The target is a transport-associated OB type 2 domain-containing protein from unclassified sequences, and the sequence shown may be a single domain of it: MFLPGERRGDELRTLLGAGTARAGDSGDGPVDVLLRPDDVTLAADGDTNAAVEWSRYEGGTRLYAARLDDGPLLKVRTNHETHLAPGERVSARITAGHPLAAFPRESA
The binder is a nanobody of 116 residues, whose starting sequence was: EVQLQASGGGLVQAGGSLRLSCAASRSISSFFFEGWYRQAPGKQRELVASIERDGSTYYPDSVKGRFAISRDNAENTVYLQMNSLKPEDTAVYYCNTLTVTGNEFWGQGTQVTVSS

This is the structural model for those sequences.
């Protein structure tokens, strides 16, 4: 999935916080950040920014759909022990341990 | 349809100041970043200031400490205060808005010319 962001040197700023930019993908400015469902973590804590819409079991993991406040629907993969109900408020944050691909948003 | 109107450019002596404005034709409730870019003849367009919805700002080293971006949410207007202007700041300046869903809106350029 792609999330809009801004590249600032080696940092990517997104609605989900900061990530590390992959070298050579773009210059500074507006980007589309490529996120996989396992690059994001959901937690039911006090600094919430999203709500769970649905989830499904997928063979040892669970895939959640979480709607960012004023933003897109996210797909987030968790272990099967995580149980979040539809409507539950969550914090969604980038937790990838690797640099993320970001593509320039050069418009015509 | 949203349109951005950039204004405030002109001719100024080195060391002088200008304030650019970027007014949106209506509110963009889903904006994420708003920014100013510049392009000099024969050069690539570069980011010179951006502001997030939460008020956080970013500047590249070439303008840090001299330029200040701000937003008036009630007027749907973004400003760029440019101080201590140098001839190398001469360029066409463009404003843009990026929404949380990835839509972009660009203003027409406004020329800034800094004479020595």
């Amino acid at each position: 999935m792609f999330l809009p962001g801004e590249r600032r040197g080696d940092e990517l700023r997104t609605l989900l916080g900061a990530g590390t930019a992959r070298a050579g993908d773009s210059g500074d400015g507006p980007v589309d950040v490529l996120l996989r469902p396992d690059d994001v973590t959901l937690a039911a804590d006090g600094d919430t920014n999203a709500a769970v819409e649905w989830s499904r079991y997928e063979g040892g993991t669970r895939l959640y759909a979480a709607r960012l406040d004023d933003g897109p629907l996210l797909k987030v993969r968790t272990n099967h022990e995580t149980h979040l109900a539809p409507g539950e408020r969550v914090s969604a944050r980038i937790t990838a341990g690797h640099p993320l691909a970001a593509f320039p948003r050069e418009s015509a | 349809e949203v349109q951005l109107q950039a204004s405030g450019g002109g001719l100024v002596q080195a060391g002088g100041s200008l304030r650019l404005s970027c007014a949106a034709s209506r509110s963009i409730s889903s904006f994420f970043f708003e920014g100013w870019y510049r392009q000099a003849p024969g050069k690539q367009r570069e980011l010179v200031a951006s502001i997030e919805r939460d008020g956080s700002t970013y500047y590249p080293d070439s303008v840090k400490g001299r330029f200040a971006i701000s937003r008036d949410n009630a007027e749907n207007t973004v400003y760029l205060q440019m101080n201590s202007l140098k001839p190398e700041d001469t360029a066409v300046y463009y404003c843009n808005t990026l929404t949380v869903t990835g839509n972009e809106f660009w203003g027409q350029g406004t020329q800034v010319t800094v004479s020595s």

Both chains are numbered sequentially along the sequences shown, so the nanobody positions do not follow any antibody numbering scheme. The site lies on the target's strands at L3, P4, G5, E6, R8, R13, G29, P30, G71 and P72, and on loops that carry T14, L15, D28, D70 and R105 to A108. It is a mixed surface: the acids E6, D28 and D70 lie among the arginines R8, R13 and R105, with nonpolar ground at L3, P4, L15 and P30. Every structure and every outcome below was computed, and none was measured in an assay. The starting nanobody had no confidently predicted pose, so its contacts could not be described. Each mutant was compared with the incumbent, the best design up to that point.

The first mutant carried F32Y, in CDR1. The thing to know about F32Y is that it was predicted to weaken the interaction with the target, by a plain margin. Neither F32 in the incumbent nor Y32 in the mutant had a reliable pose, so no contact explained the result. The mutation added only a hydroxyl to an aromatic ring. The starting sequence remained the incumbent.

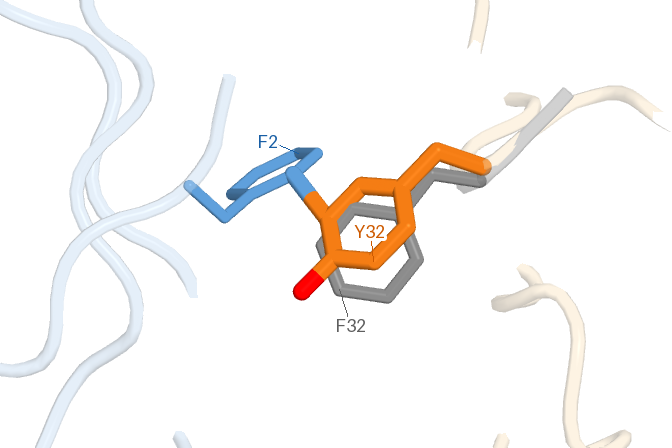
Close-up of F32Y, the old binder laid onto the new pose, with the old side chain in gray, the new one in orange and target residue F2 in blue. The close-ups each come from a single predicted structure, whose polar contacts are dashed; only those that persist from model to model count as bonds in the text.

The next mutant combined E52L and T57S, both in CDR2. The predicted binding of the E52L, T57S variant far outperformed the running best. The incumbent offered no dependable contacts for comparison, but the mutant had a pose in which L52 packed against target residues E6 and R13 while S57 only grazed R8. One plausible reason is that leucine removed a negative charge that would have sat near the acid E6. The two mutations came together, so neither can be credited alone. This mutant became the incumbent.

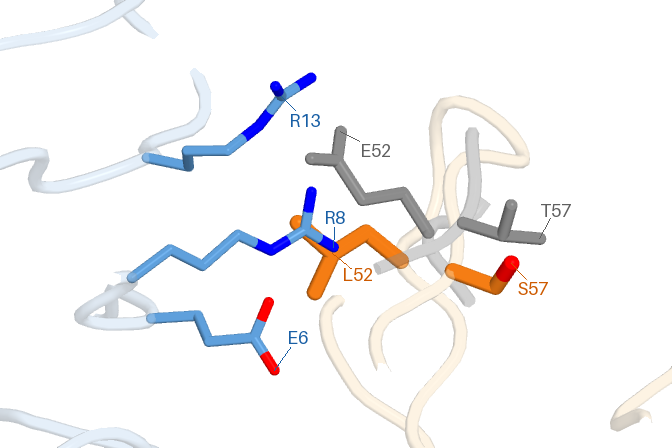
Close-up of E52L and T57S with target residues E6, R8 and R13.

Y58F in CDR2 was then joined by V100I and G102N in CDR3. Y58F, V100I and G102N on the target: a probable impairment, plain in size. Y58 had packed on the target's R8 and D28 and hydrogen-bonded to D28; F58 kept the packing but lost the bond, as expected of a ring without a hydroxyl. Residue 100 kept L15 but exchanged G71 for D70. N102 kept the backbone hydrogen bond to R105 and added packing on P4 and side-chain bonds to D32 and R105, while S56 gained a bond to R13. The added contacts did not make up the difference, and the three effects could not be separated. The incumbent stood.

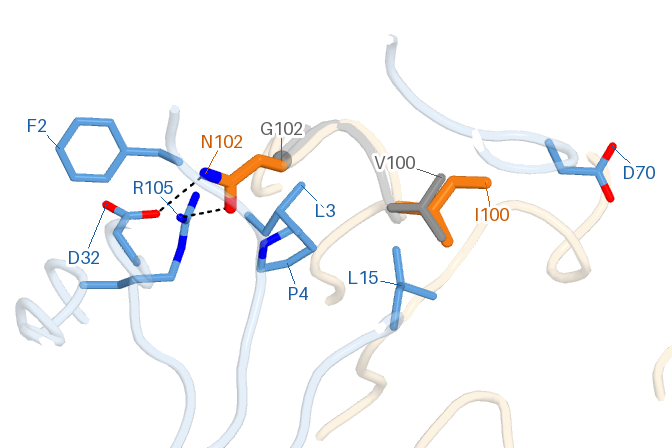
Close-up of V100I and G102N with target residues F2, L3, P4, L15, D32, D70 and R105.

Y58N tested the same CDR2 position alone. Its consequence for complex formation with the target was a predicted gain, plain in size. N58 gave up the tyrosine's packing on D28 but kept the hydrogen bond to it, along with packing on R8. Around it, L52 now also packed on R8, and S56 bonded to R8 through its backbone and to R13 through its side chain. Against that, V100 lost G71 and E104 lost its salt bridge with R105. Perhaps the smaller polar side chain kept the useful bond while leaving its neighbors more room. Y58N was carried forward.

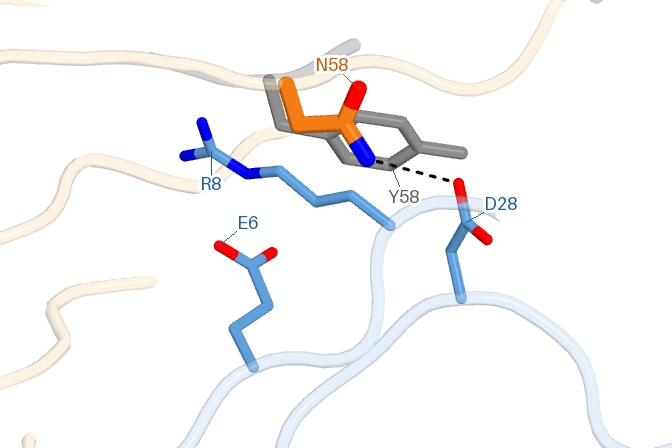
Close-up of Y58N with target residues E6, R8 and D28.

D54Q in CDR2 and L98Y in CDR3 were made together. The D54Q, L98Y variant of the binder was predicted to lose affinity, and by a large margin. In the incumbent, D54 formed a salt bridge with the target's R13, and L98 packed on P4 and R105. The mutant had no trustworthy pose, so its own contacts are unknown. Glutamine has no charge with which to replace the salt bridge, which may have contributed, but the share due to L98Y is undetermined. The incumbent was kept.

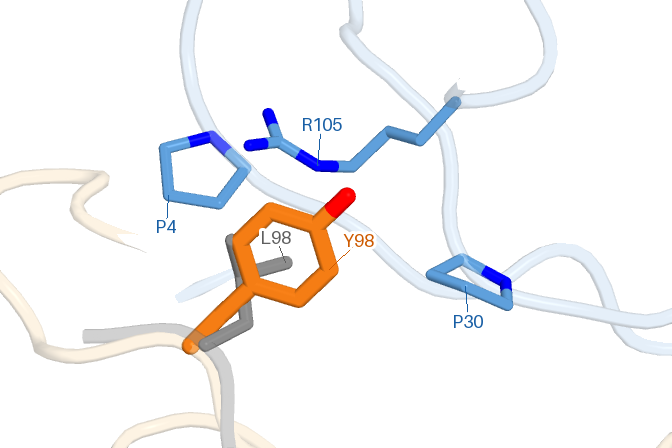
Close-up of L98Y, the variant laid onto the earlier design's pose, with target residues P4, P30 and R105.

N58R in CDR2 was paired with V100T in CDR3. Our calculations indicated that N58R and V100T together strongly disfavored complex formation with the target. N58 had packed on R8 and hydrogen-bonded to D28, and V100 had packed on L15; no dependable pose survived the change. An arginine at 58 would bring a positive charge close to the target's R8, a likely source of repulsion even with D28 nearby. V100T was not isolated. The incumbent was unchanged.

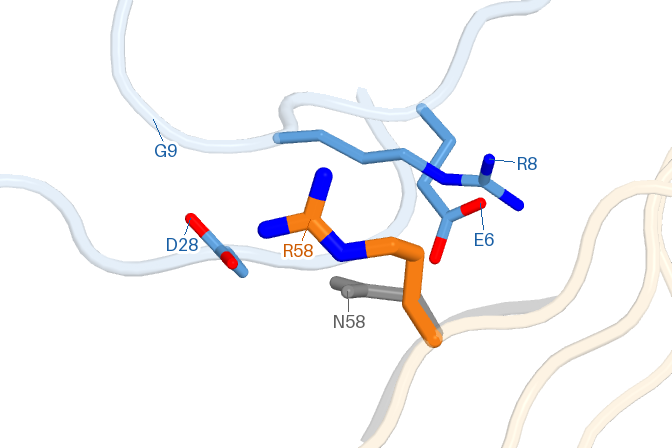
Close-up of N58R, the variant laid onto the earlier design's pose, with target residues E6, R8, G9 and D28.

F33L in CDR1 came with E104Q in CDR3. The thing to know about F33L with E104Q is that the pair was predicted to weaken the interaction with the target, by a plain margin. The contacts hardly showed why. L33 packed on E6 and P30 just as F33 had, and Q104 still brushed R105, adding a light touch on E106. Leucine lacks the aromatic ring and glutamine lacks the charge, but which loss mattered cannot be told. The incumbent stayed in place.

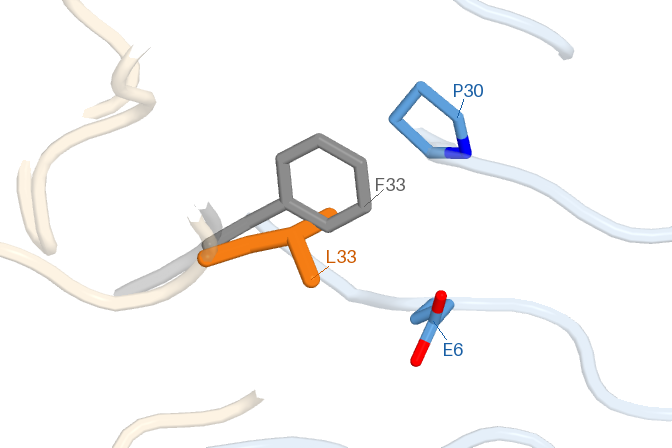
Close-up of F33L with target residues E6 and P30.

F32Q returned to CDR1 as a single mutation. The predicted binding of the F32Q variant fell far short of the running best. F32 had packed across the target's P4, G5, T14 and L15, and with glutamine the pose could no longer be predicted with confidence. A polar amide is probably a poor substitute for an aromatic ring on a patch that includes a proline and a leucine. The incumbent kept F32.

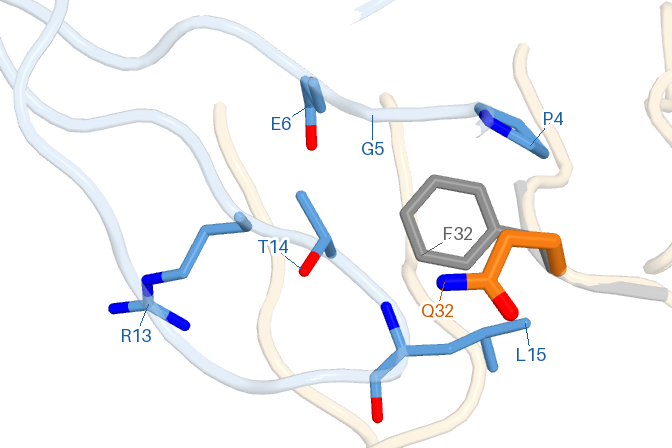
Close-up of F32Q, the variant laid onto the earlier design's pose, with target residues P4, G5, E6, R13, T14 and L15.

F32L, D54R and L98R changed all three CDRs at once. F32L, D54R and L98R on the target: a probable impairment, and a large one. The incumbent's F32 packed on P4, G5, T14 and L15, its D54 held a salt bridge with R13, and its L98 packed on P4 and R105. None of these contacts could be traced in the mutant, which had no reliable pose. The two new arginines would have placed positive charge near the target's own R13 and R105, a probable handicap, although F32L may have contributed too. The incumbent was retained.

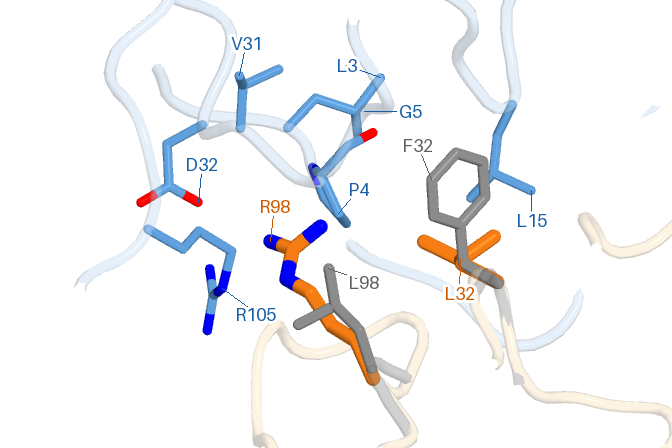
Close-up of F32L and L98R, the variant laid onto the earlier design's pose, with target residues L3, P4, G5, L15, V31, D32 and R105.

S56N and S57A altered neighboring positions in CDR2. Their joint consequence for complex formation with the target was a predicted loss, plain in size. S56 had bonded to R8 through its backbone and to both R8 and R13 through its side chain. N56 kept both links to R8 but lost the one to R13. Residue 57 touched R8 only lightly, before and after. The missing bond to R13 may account for part of the loss, though S57A was not tested apart. The incumbent held.

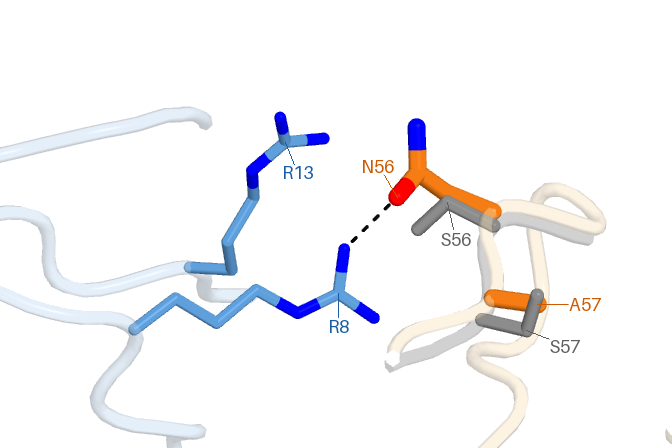
Close-up of S56N and S57A with target residues R8 and R13.

F33L reappeared, this time with S50R and S56K in CDR2. The F33L, S50R, S56K variant of the binder was predicted to lose a great deal of affinity. The incumbent had F33 packed on E6 and P30, S50 hydrogen-bonded to E6, and S56 bonded to R8 and R13. The mutant gave no pose that could be trusted. A lysine at 56 would set a positive charge beside two target arginines, which probably did harm, but three mutations share the result. The incumbent went on unaltered.

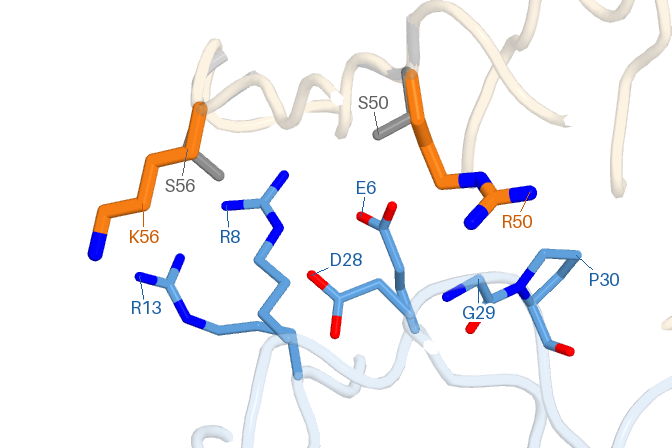
Close-up of S50R and S56K, the variant laid onto the earlier design's pose, with target residues E6, R8, R13, D28, G29 and P30.

F33P in CDR1 was combined with S56G in CDR2. Our calculations indicated that F33P and S56G together strongly disfavored complex formation with the target. At stake were the packing of F33 on E6 and P30 and the bonds from S56 to R8 and R13, and no confident pose remained in which to look for them. Proline has no aromatic ring and glycine no side chain to offer R13, so both sites probably lost something useful. The incumbent was not replaced.

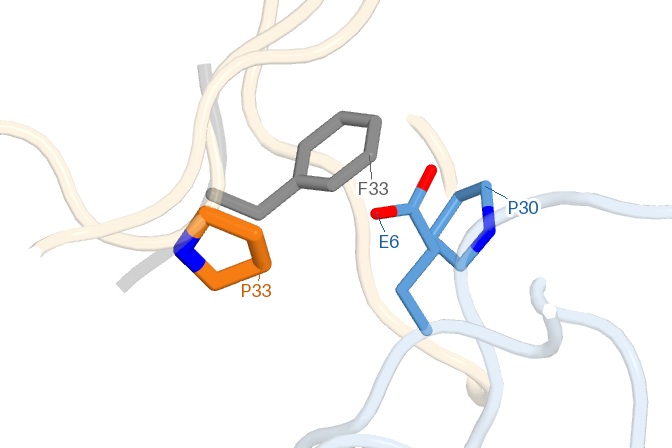
Close-up of F33P, the variant laid onto the earlier design's pose, with target residues E6 and P30.

F33R, R53I and V100A spanned the three CDRs. The thing to know about this trio is that it was predicted to weaken the interaction with the target, by a plain margin. R33 kept the packing on E6 and P30 and added a salt bridge with E6. R53, however, had held a salt bridge with D70, and I53 merely skimmed L15. V100 had packed on L15, whereas A100 lightly touched P4, L15, D70, G71 and P72. With one salt bridge gained and another lost, the contacts did not settle the cause. The incumbent persisted.

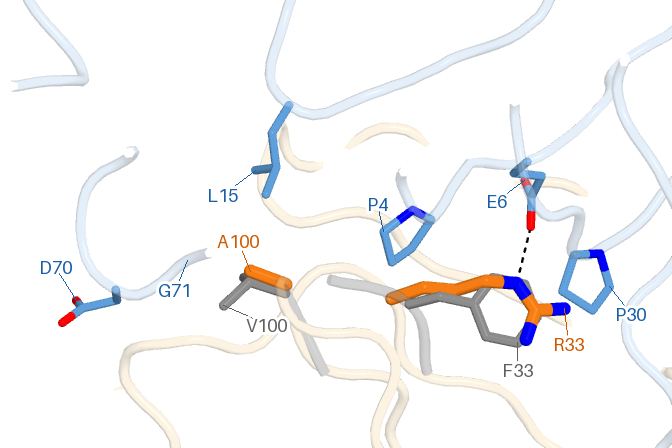
Close-up of V100A and F33R with target residues P4, E6, L15, P30, D70 and G71.

S50R in CDR2 was made with V100I in CDR3. The predicted binding of the S50R, V100I variant underperformed the running best by a large margin. S50 had hydrogen-bonded to E6 and V100 had packed on L15, but the mutant's pose was too uncertain to read. Arginine's charge should suit E6, so its much greater size is the likelier difficulty at position 50. V100I may also have played a part. The incumbent was left as it was.

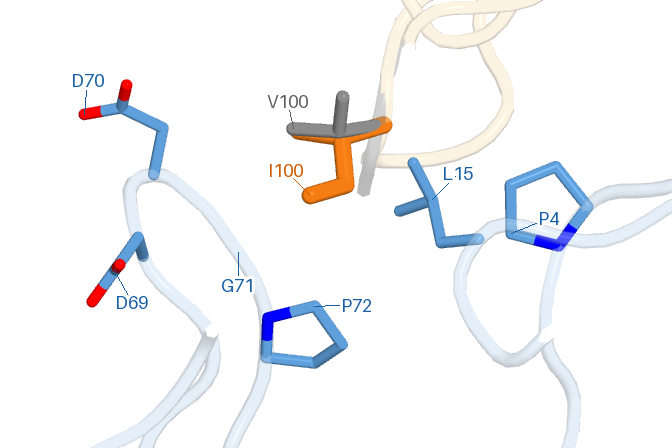
Close-up of V100I with target residues P4, L15, D69, D70, G71 and P72.

L52G was a single mutation in CDR2. L52G on the target: a probable impairment, large in size. L52 had packed on E6, R8 and R13, and glycine left no confident pose. Because nothing else changed, the loss can be assigned to the leucine side chain, whose nonpolar bulk glycine cannot supply. L52 stayed in the incumbent.

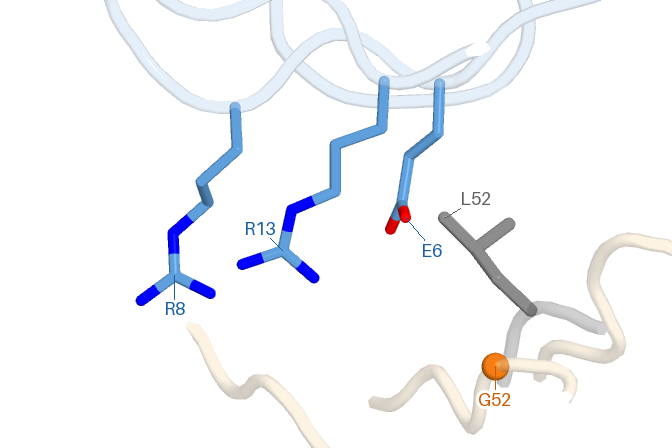
Close-up of L52G with target residues E6, R8 and R13.

L52F and S56R in CDR2 were joined by T101D in CDR3. Their combined consequence for complex formation with the target was a large predicted loss. The incumbent's L52 packed on E6, R8 and R13, its S56 bonded to R8 and R13, and its T101 packed on G71; the mutant had no dependable pose to set against these. R56 would have faced target arginines of like charge, a probable penalty, but the contributions of F52 and D101 remained unknown. The incumbent survived.

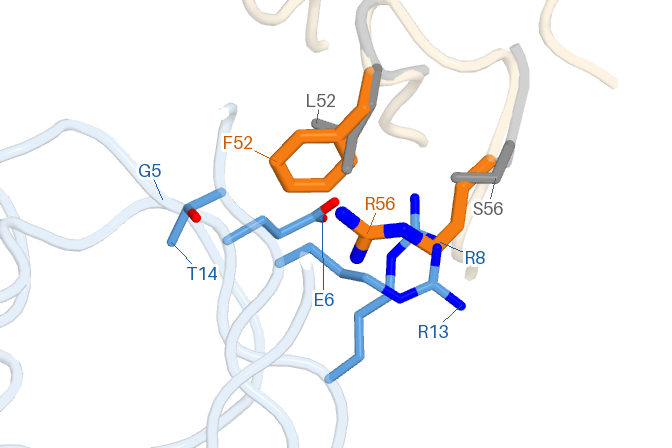
Close-up of L52F and S56R, the variant laid onto the earlier design's pose, with target residues G5, E6, R8, R13 and T14.

S50W examined its CDR2 position alone. The S50W variant of the binder was predicted to lose affinity heavily. S50 had made a hydrogen bond to E6, and no reliable pose was found with tryptophan in its place. The simplest inference is one of size: a small side chain gave way to the largest of all. The incumbent retained S50.

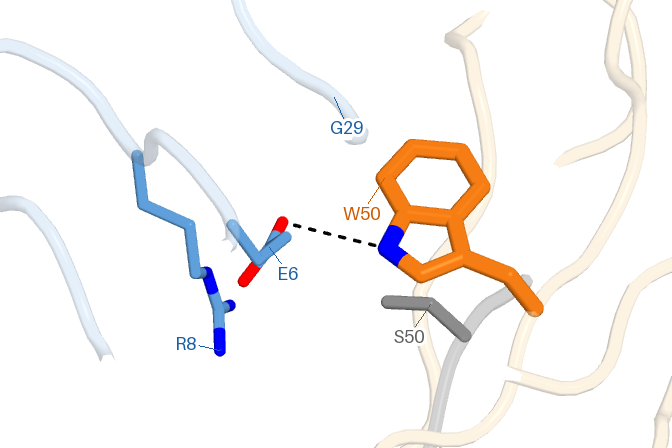
Close-up of S50W with target residues E6, R8 and G29.

L52I and S56T made two conservative changes in CDR2. Our calculations indicated that L52I and S56T together were roughly neutral toward complex formation with the target. I52 packed on E6, R8 and R13 as L52 had, and T56 repeated every hydrogen bond of S56 to R8 and R13. V100 also regained packing on G71, without visible benefit. Isoleucine is still nonpolar and threonine still has a hydroxyl, which fits the unchanged result. With no advantage shown, the incumbent was kept.

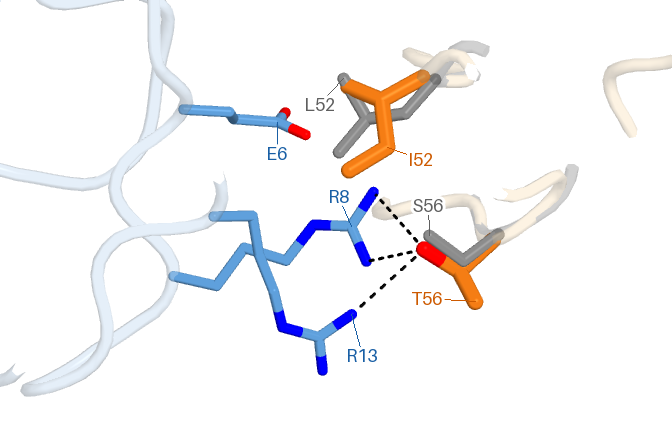
Close-up of L52I and S56T with target residues E6, R8 and R13.

T99L, V100A and N103E all fell in CDR3. The thing to know about this set is that it was predicted to strengthen the interaction with the target, by a plain margin. The mutated residues themselves showed little: L99 barely met P4, as T99 had; A100 replaced packing on L15 with light touches on L3, P4, L15, D70, G71 and P72; and residue 103 had no steady contact before or after. Elsewhere, S30 came to pack on D70 and E104 formed a salt bridge with R105, while R53 lost its salt bridge with D70. The added acid at 103 may have suited a site with several arginines, but no single mutation can be credited. This mutant became the incumbent.

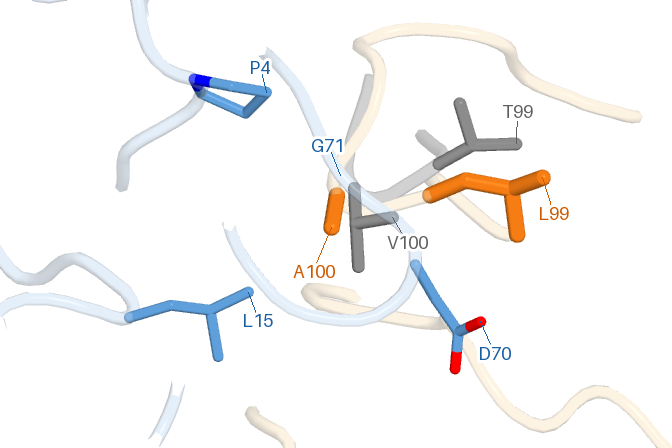
Close-up of V100A and T99L with target residues P4, L15, D70 and G71.

That mutant was the best design overall, predicted to bind far better than the starting nanobody, with a confidently predicted interface. Its sequence was: EVQLQASGGGLVQAGGSLRLSCAASRSISSFFFEGWYRQAPGKQRELVASILRDGSSNYPDSVKGRFAISRDNAENTVYLQMNSLKPEDTAVYYCNTLLATGEEFWGQGTQVTVSS

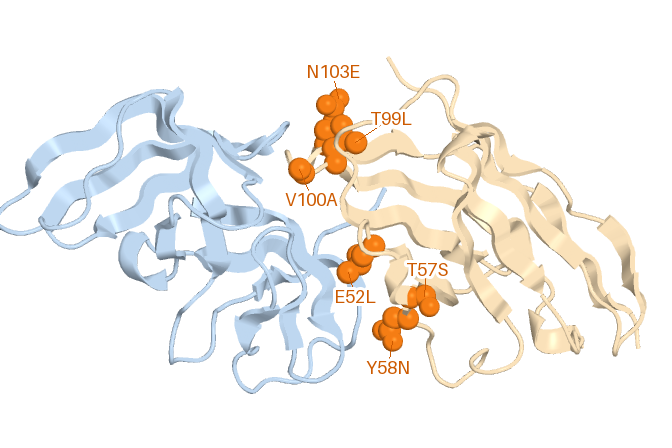
The whole final complex, with the target in pale blue, the binder in pale orange and the side chains that differ from the start as orange spheres.

What the predictions favored at this site was a nonpolar core ringed by small polar groups and well-placed charges. F32 lay over P4, G5, R13, T14 and L15, and position 32 called for phenylalanine: glutamine alone was heavily disfavored, and tyrosine was also disfavored, though in a background without a pose. Position 52 needed a nonpolar side chain against E6, R8 and R13. Glycine alone failed there, while isoleucine passed alongside S56T. F33 packed on E6 and P30, and every replacement tried there belonged to a losing combination.

Position 50 favored a small residue that could bond to E6; tryptophan alone was costly, and arginine appeared only in losing sets. At 58, asparagine surpassed tyrosine while keeping the bond to D28. At 56, a small hydroxyl side chain served R8 and R13, and threonine appeared as acceptable as serine. D54 paired with R13 when its contacts were resolved, and E104 with R105 in the final design, so acids seem suited to both places, although each was tested only in combination. L98 packed on P4 and R105, and its replacements too were never isolated. Position 100 remained open, since alanine occurred in both a losing and a winning set. R45 contributed as well, its side chain bonding to the backbone of S107 and A108, but it was never varied.

The clearest things to avoid were bulk at 50 and the loss of nonpolar surface at 32 or 52. With less certainty, because other mutations were always present, the predictions also counseled against added positive charge at 54, 56, 58 and 98, close to the target's arginines.